The target is a bacterial iron-only hydrogenase system regulator, possibly just one domain of it. The site is mostly helical, with a loop leading into a strand along one side, and the binder is an antibody Fv.

Target: MDSRVSVISIIIKDEEAAGTVNELLHEFRQYIVGRMGIPYRERKVSIISVVLDAPGDVTSSLSGKLGMIDGVSAKTLTAKM

Starting Fv: VH: QVQLQESGPGLVKPSETLSLTCSVSGGSVSDFSRTWIRQPPGKGLEWVGYINTSGDTNYNPSLKSRITISVAPSKNHFSLELTSMTAADTAVYYCARLSLKRGRFSSYWGQGTLVTVSS VL: DIVMTQSPVSLPVTPGEPASISCNSSQSLQLSGRFTFLDWYLQKPGQSPKLMIYLASKRYFGVPDRFSGSGSGTDFTLKISRVEAEDVGVYYCMQLDQAPFTFGPGTRVDIK

A model of the two together, with the target as the first chain:
């Protein structure tokens, strides 16, 4: 149950999925310390980095749900503290 | 446009490992969450598990230690292995695209393949 | 695990009449109240399940408007305003809110 700091890197290949990604991030907003987004038009992707301070199961839930969205992938790096 | 087709043996002996492959056409296997679902003859549907777009797996706890779901991107396939088969595992096995965001292209199931476990 | 239940088990219908199927979850299907990840599937005899309703109330592409879904929290309903012969089969609800994803036991809709 201890909170840890994690970064989730999100790649959105399908522009129709951006709304769902943003709504899902909104539902976890209490854990989000910060985020940065880059629309990278040259490769037709959008990239979001999200910093969370959350219990591991919460981080895994968000990462898993992001991976259930077509055209979206996410990877989590958890800080060693 | 995405099409899914299951392939593998229709008959498996007790205690052996089932290996099924789902062939994907009309799209990339890497772009969606890859799911397996089964249905014993005359009975309801049971979710087996998935490997999502990020490579994370999630398996039905009732089968967890026996399941492996994997992806072969170079062949545009994903696979199910289920070890230690018993008569209770006789079912039609479906591969499927199940998505948290739904539009006209977000849900598709294969035709299903019957796997019978017999001694 | 979220247990899904359905009623009735079997629903004999006369073409042209309405039909209603209930689905209940053992816990709320809302992560924080915005998405209700509940699907309805129809499995016609000899076929794979086909998605009819998603997000509890949205019709999937190509689904006739005589089908509607409603509900939130733990109680969900699929309605067919005027049943047609092609609507026979087994209807399943499915929650995709929490793994393991789970189906209801099904409701068989048949012509009387």
């Amino acid at each position: 149950m201890d909170s840890r700091v994690s970064v989730i890197s999100i790649i959105i290949k399908d522009e129709e999925a951006a709304g769902t990604v943003n709504e899902l991030l909104h539902e976890f907003r209490q854990y989000i310390v910060g985020r940065m987004g880059i629309p990278y038009r040259e490769r037709k992707v959008s990239i979001i980095s999200v910093v969370l301070d959350a219990p591991g199961d919460v981080t895994s839930s968000l990462s898993g749900k992001l991976g259930m969205i077509d055209g979206v992938s996410a990877k989590t790096l958890t800080a060693k503290m | 446009q995405v099409q899914l087709q299951e392939s593998g043996p229709g008959l498996v002996k007790p205690s052996e490992t089932l290996s099924l492959t789902c062939s994907v056409s009309g799209g990339s296997v890497s772009d969606f969450s890859r799911t397996w679902i089964r249905q014993p003859p005359g009975k309801g549907l049971e979710w087996v598990g998935y490997i999502n777009t990020s490579g994370d797996t999630n398996y039905n706890p009732s089968l967890k230690s026996r399941i492996t779901i994997s992806v072969a991107p170079s062949k545009n396939h994903f696979s199910l292995e289920l070890t230690s088969m018993t008569a209770a595992d006789t079912a039609v096995y479906y591969c499927a695209r199940l998505s948290l965001k739904r539009g006209r292209f977000s849900s598709y199931w294969g035709q299903g393949t019957l796997v019978t476990v017999s001694s | 695990d979220i247990v899904m239940t359905q009623s009735p088990v079997s629903l004999p219908v006369t073409p042209g009449e309405p039909a209603s199927i209930s689905c209940n979850s053992s816990q709320s299907l809302q992560l924080s109240g915005r998405f209700t990840f509940l699907d309805w599937y129809l499995q016609k005899p000899g076929q794979s399940p086909k998605l009819m309703i998603y997000l509890a109330s949205k019709r999937y592409f190509g689904v006739p408007d005589r089908f509607s879904g409603s509900g939130s929290g733990t109680d969900f309903t699929l309605k067919i305003s005027r049943v047609e012969a092609e609507d026979v089969g087994v209807y399943y609800c499915m929650q995709l809110d929490q793994a393991p994803f789970t189906f209801g036991p099904g409701t068989r809709v048949d012509i009387k």

Numbering is sequential along each chain. Antibody residues are marked heavy or light, and unmarked ones are the target's. At the outset, the heavy chain covers G67 through K75 and the light chain reaches E23, E27 and K65. The structures and binding changes here are all predictions, not measurements. Each mutant is built on and compared with the reference, the best design so far.

## Mutant 1

Heavy N52L + heavy R102D + light D97N is predicted to bind far more tightly and becomes the reference. Heavy L52 gives up a hydrogen bond to the G64 backbone but still lies against G67, whose lack of a side chain may suit a nonpolar neighbour. Light N97 hydrogen-bonds to S61 and K65. Heavy D102 brings a like charge near E16, hardly an obvious benefit, and the swaps share the credit.

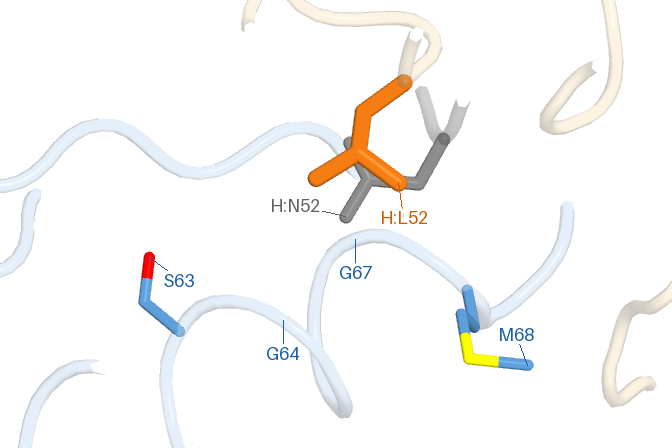
Heavy N52L beside G64, G67 and M68, with the old side chain gray, the new one orange and target residues blue. These views use one predicted model apiece and draw its polar contacts as dashes; only those that persist from model to model count as bonds in the text.

## Mutant 2

With heavy S54T + light F101D, predicted affinity falls sharply, and no reliable pose emerges. Heavy S54 rested against K75, and light F101 against M68. Replacing an aromatic ring with a charge beside methionine is plausibly costly.

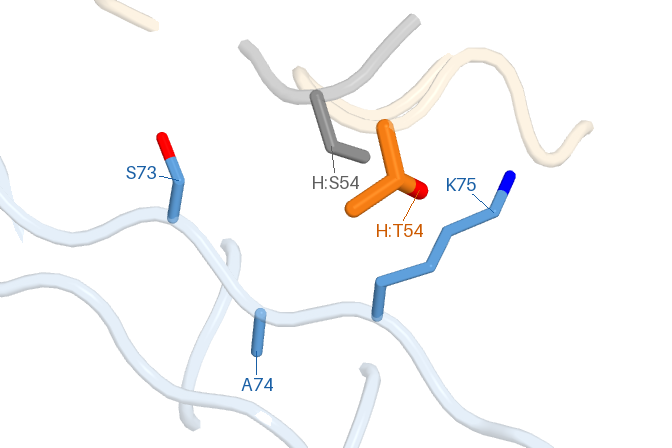
Heavy S54T near S73, A74 and K75.

## Mutant 3

Heavy L52H + light R34N ranks far lower. The histidine reaches past G67 to S73 and A74, but heavy S54 loses K75, suggesting a disturbed fit along the strand. Light N34 also gives up the arginine's salt bridge to E23.

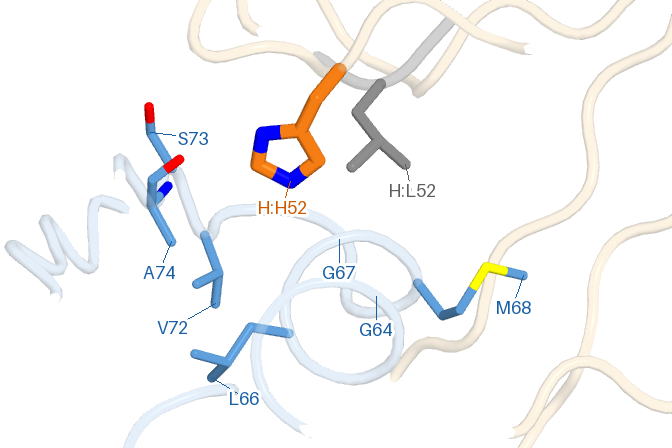
Heavy L52H among G67, S73 and A74.

## Mutant 4

Heavy L52T + heavy S99Y + heavy K101N is predicted to be severely damaging. The original residues touched G67 and D70, and tyrosine may be too large to reproduce heavy S99's hydrogen bond to D70. Without a trustworthy pose, that remains a guess.

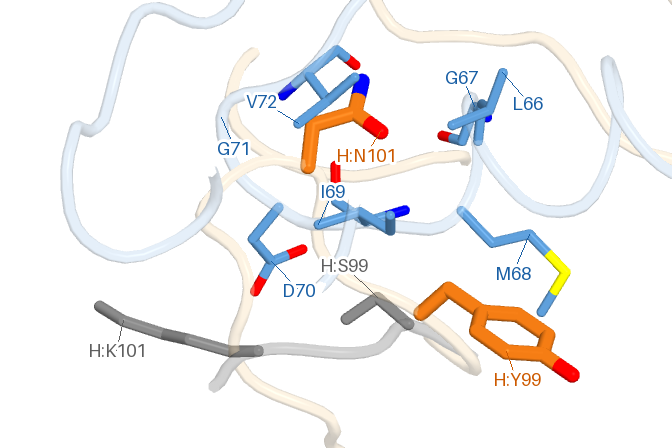
Heavy S99Y and heavy K101N near M68 and D70, laid onto the earlier design's pose.

## Mutant 5

Predicted affinity rises with heavy T53I + light R34G, and both swaps are kept. Isoleucine trades a hydrogen bond to the V72 backbone for packing along G71, V72 and S73, which suggests that nonpolar coverage suits this stretch. Light G34 retains the backbone bond to E27, and the E23 salt bridge proves dispensable in this combination.

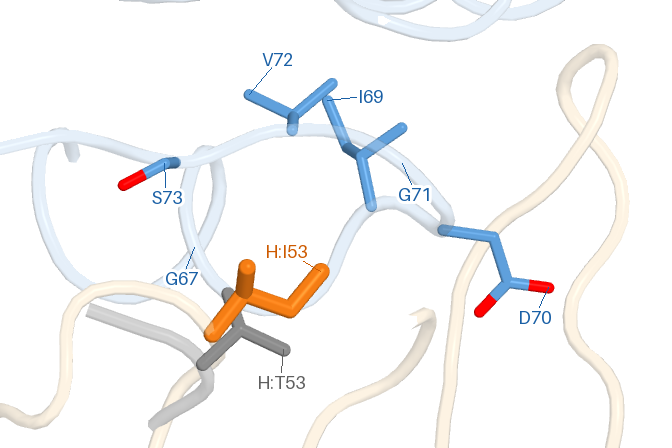
Heavy T53I along G71, V72 and S73.

## Mutant 6

Light F35L + light F37Y is predicted to be tolerated, with no clear gain, so the reference stands. Both positions lose L24, and light L35 also loses E23, leaving them on E27 and K65. New contacts elsewhere, including heavy S33 with M68, may compensate.

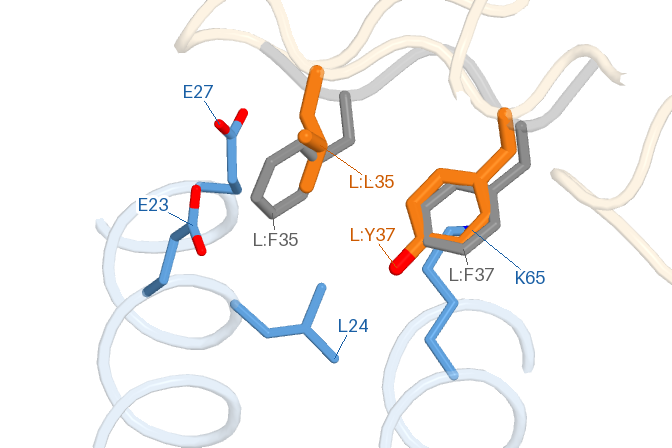
Light F35L and light F37Y near E23, L24, E27 and K65.

## Mutant 7

Heavy I53R + heavy L100H + heavy F105Y ranks much lower and cannot be placed with confidence. All three swaps add polarity to nonpolar contacts: heavy I53 along G71 to S73, heavy L100 on T20 and I69, and heavy F105 on M68. Their individual costs are unresolved.

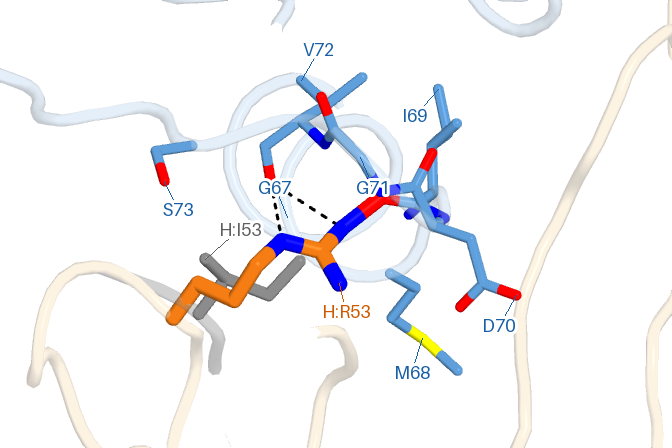
Heavy I53R beside G71, V72 and S73.

## Mutant 8

Heavy D56E + heavy L100I + light F37D is predicted to bind more weakly. The longer acid at heavy 56 loses the salt bridge to K75, and heavy I100 keeps its backbone bonds but leaves T20. Light D37 pairs with K65 while giving up packing on L24. One new salt bridge apparently does not repay these losses.

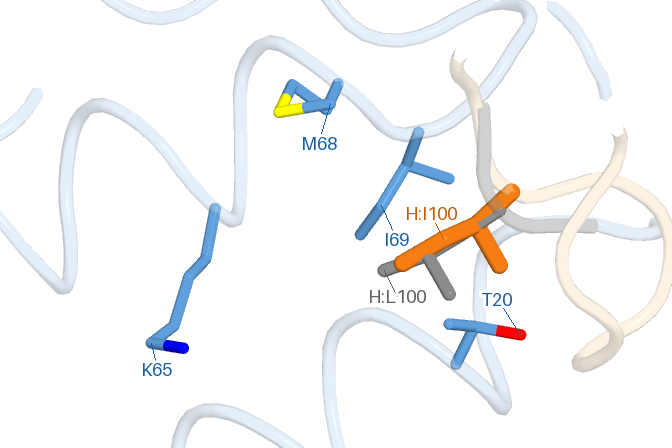
Heavy L100I near T20, M68 and I69.

## Mutant 9

For heavy F32Y + heavy S54D, predicted affinity drops steeply. Heavy F32 only grazed D70, while heavy S54 lay against K75. Aspartate might seem a natural partner for that lysine, but there is no dependable pose to explain the result.

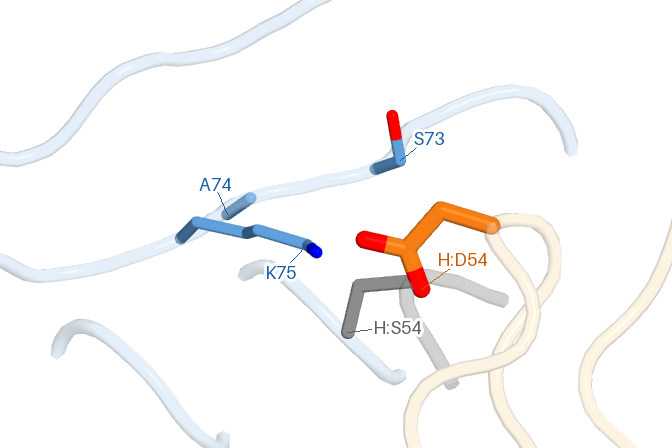
Heavy S54D beside S73, A74 and K75.

## Mutant 10

Heavy L100M + light L31Y ranks level with the reference and is not adopted. Methionine keeps T20 and the backbone bonds to M68 and D70 but loses I69. Light Y31 turns a glancing contact into packing on E27, F28, V58 and S61, so extra contact need not improve the prediction.

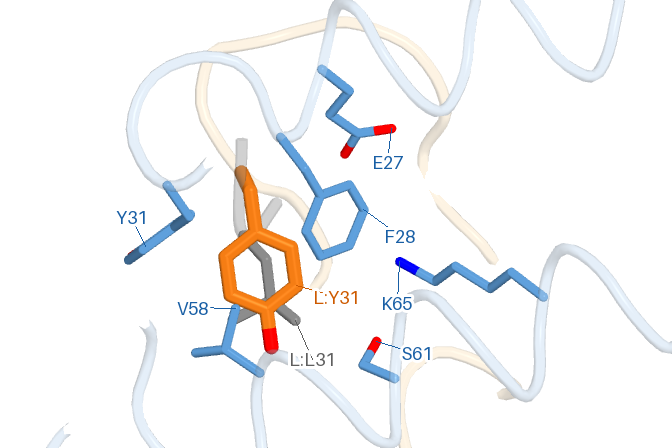
Light L31Y among E27, F28, V58 and S61, with the old binder laid onto the new pose.

## Mutant 11

Heavy S33F + heavy I53W + light Q98K is predicted to bind far more weakly, and its placement is uncertain. Heavy S33 skimmed G67 and M68, and heavy I53 already lay against the strand, so two large rings may crowd this surface. Light Q98 only brushed D57.

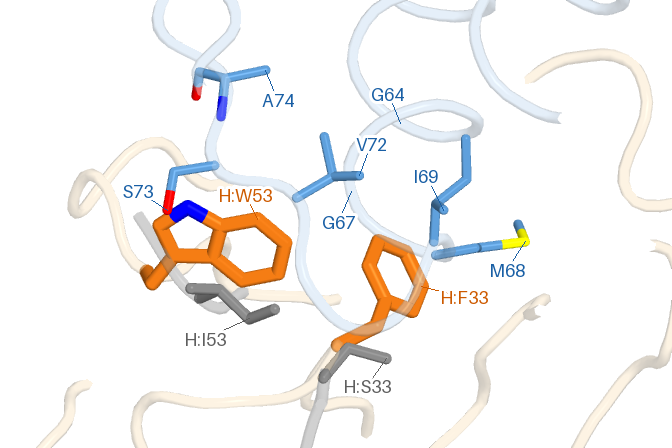
Heavy I53W and heavy S33F around G67, M68 and V72.

## Mutant 12

Heavy L52A + heavy F105Y ranks far below the reference, with no convincing pose. Alanine offers less surface to G67, and tyrosine adds a hydroxyl to a ring that touched M68. Heavy F105Y also appeared in mutant 7, so the loss cannot simply be assigned to the alanine.

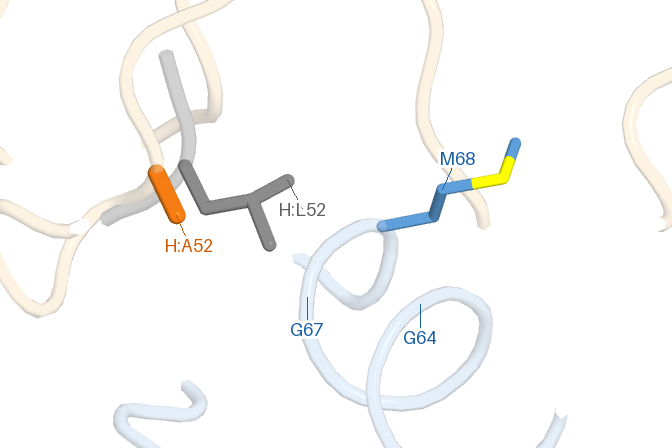
Heavy L52A near G64, G67 and M68.

## Mutant 13

Heavy L100R + light F37Y is predicted to be advantageous and becomes the reference. Arginine loses I69 but preserves the T20 packing and both backbone bonds, and its charged tip reaches E23. Light Y37 leaves L24, stays on K65 and hydrogen-bonds to E27. Both suit the acidic helix, though the tyrosine brought no net gain alongside light F35L in mutant 6.

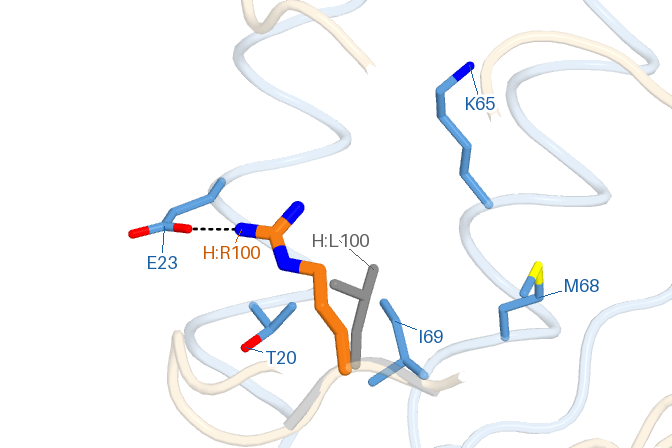
Heavy L100R with T20, E23 and M68.

## Mutant 14

Predicted affinity falls a long way with heavy S54G + heavy R97F + heavy D102Y. Heavy F97 forfeits the salt bridge to D70, heavy G54 hardly reaches the strand, and contacts with G71 and M68 disappear elsewhere. Heavy Y102 replaces the like charge near E16 with packing, but any benefit seems outweighed.

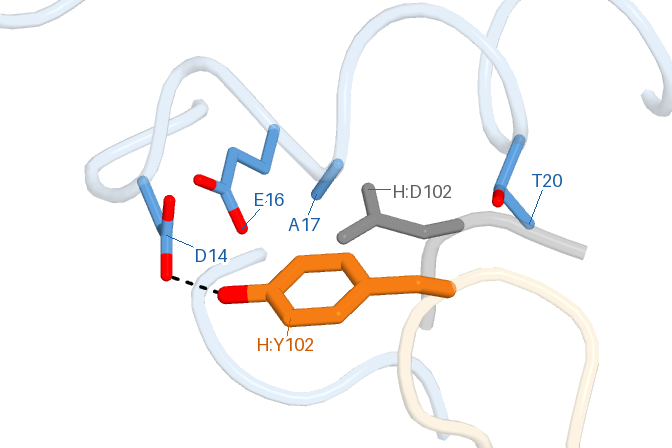
Heavy D102Y near E16, A17 and T20.

## Mutant 15

Heavy D102E + light F35L leaves predicted affinity essentially unchanged, and the reference stays. Glutamate touches E16 but remains a like charge. Light L35 packs on E23 as well as E27, and light S32 picks up bonds to E27 as light Y37 loses its own, apparently an even exchange.

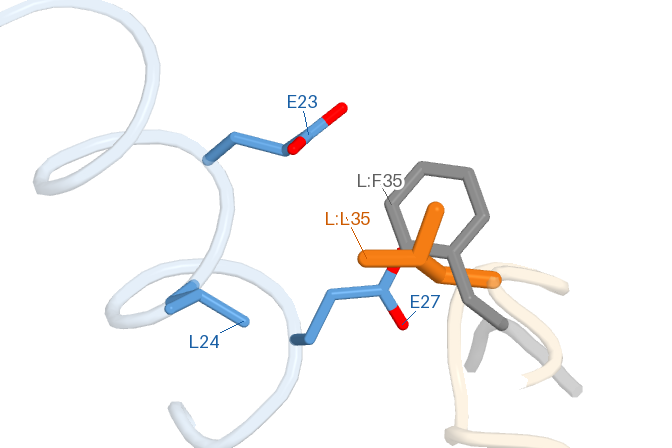
Light F35L beside E23, L24 and E27.

## Mutant 16

Heavy S54N + heavy G103L is predicted to be strongly damaging. Asparagine keeps K75 and adds a bond to the A74 backbone, leucine adds packing to the existing T20 bond, and only heavy I53's contact with V72 is lost. The contacts do not explain so large a fall.

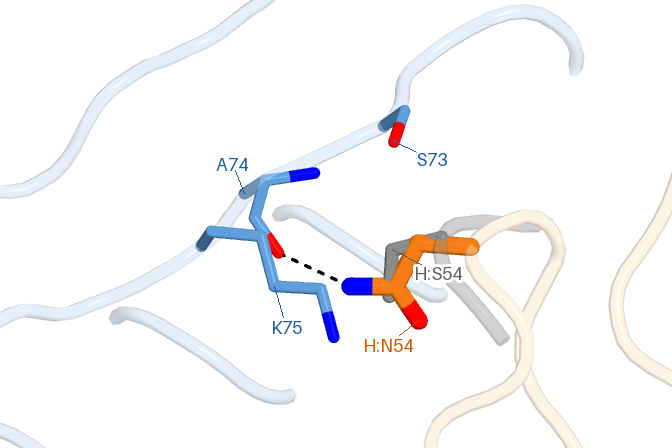
Heavy S54N against S73, A74 and K75.

## Mutant 17

Heavy S99F + heavy R100N ranks much lower. Phenylalanine loses the hydrogen bond to D70. Asparagine sits on M68 and I69, giving up T20, E23 and the backbone bond to D70. Heavy K101 takes over the E23 salt bridge, so the loosened hold on D70 and T20 is the likelier cost.

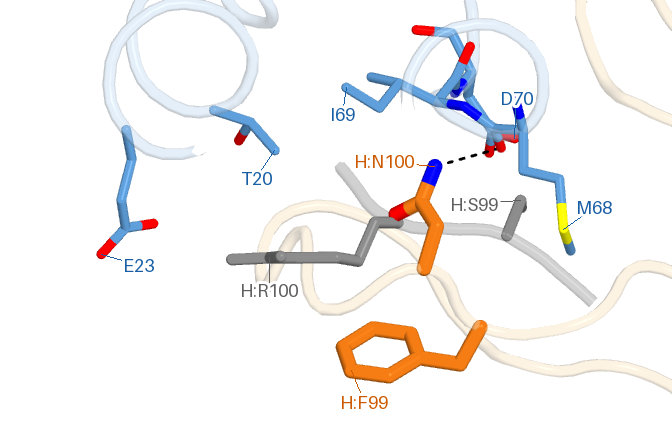
Heavy R100N and heavy S99F near T20, E23, M68 and D70.

## What the target wants

The best design overall is mutant 13, predicted to bind far more tightly than the start. It carries heavy N52L + T53I + L100R + R102D and light R34G + F37Y + D97N.

Final Fv: VH: QVQLQESGPGLVKPSETLSLTCSVSGGSVSDFSRTWIRQPPGKGLEWVGYILISGDTNYNPSLKSRITISVAPSKNHFSLELTSMTAADTAVYYCARLSRKDGRFSSYWGQGTLVTVSS VL: DIVMTQSPVSLPVTPGEPASISCNSSQSLQLSGGFTYLDWYLQKPGQSPKLMIYLASKRYFGVPDRFSGSGSGTDFTLKISRVEAEDVGVYYCMQLNQAPFTFGPGTRVDIK

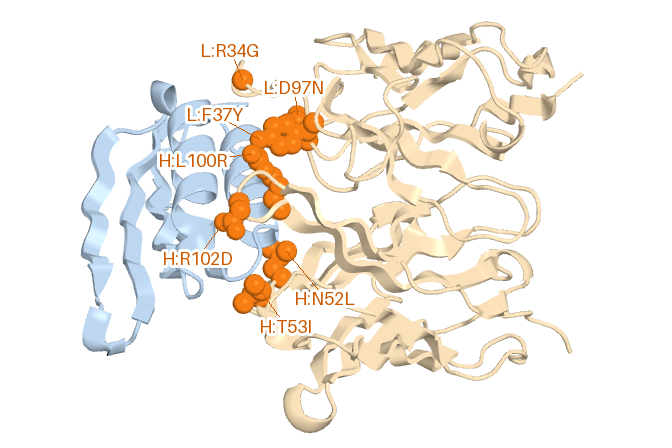
The final complex, with the target pale blue, the binder pale orange and side chains that differ from the start as orange spheres.

The predictions favor medium-sized aliphatic residues at heavy 52 and 53, covering G67 and G71 to S73, with aromatic rings at heavy 50 and light 101 against M68. Around this patch they favor matched polar partners: heavy R97 and S99 for D70, heavy D56 for K75, light N97 for S61 and K65, and light Y37 for E27. Heavy 100 does best as an arginine that reaches E23 while keeping its backbone bonds to M68 and D70. Light 31 and 35 appear more forgiving.

The predictions disfavor aromatic bulk at heavy 33, 53 and 99, loss of the D70 partners, and added polarity beside M68. Every mutant that replaced heavy L52 or S54 ranks far lower. Because no swap was tested alone, these preferences are inferences from combinations.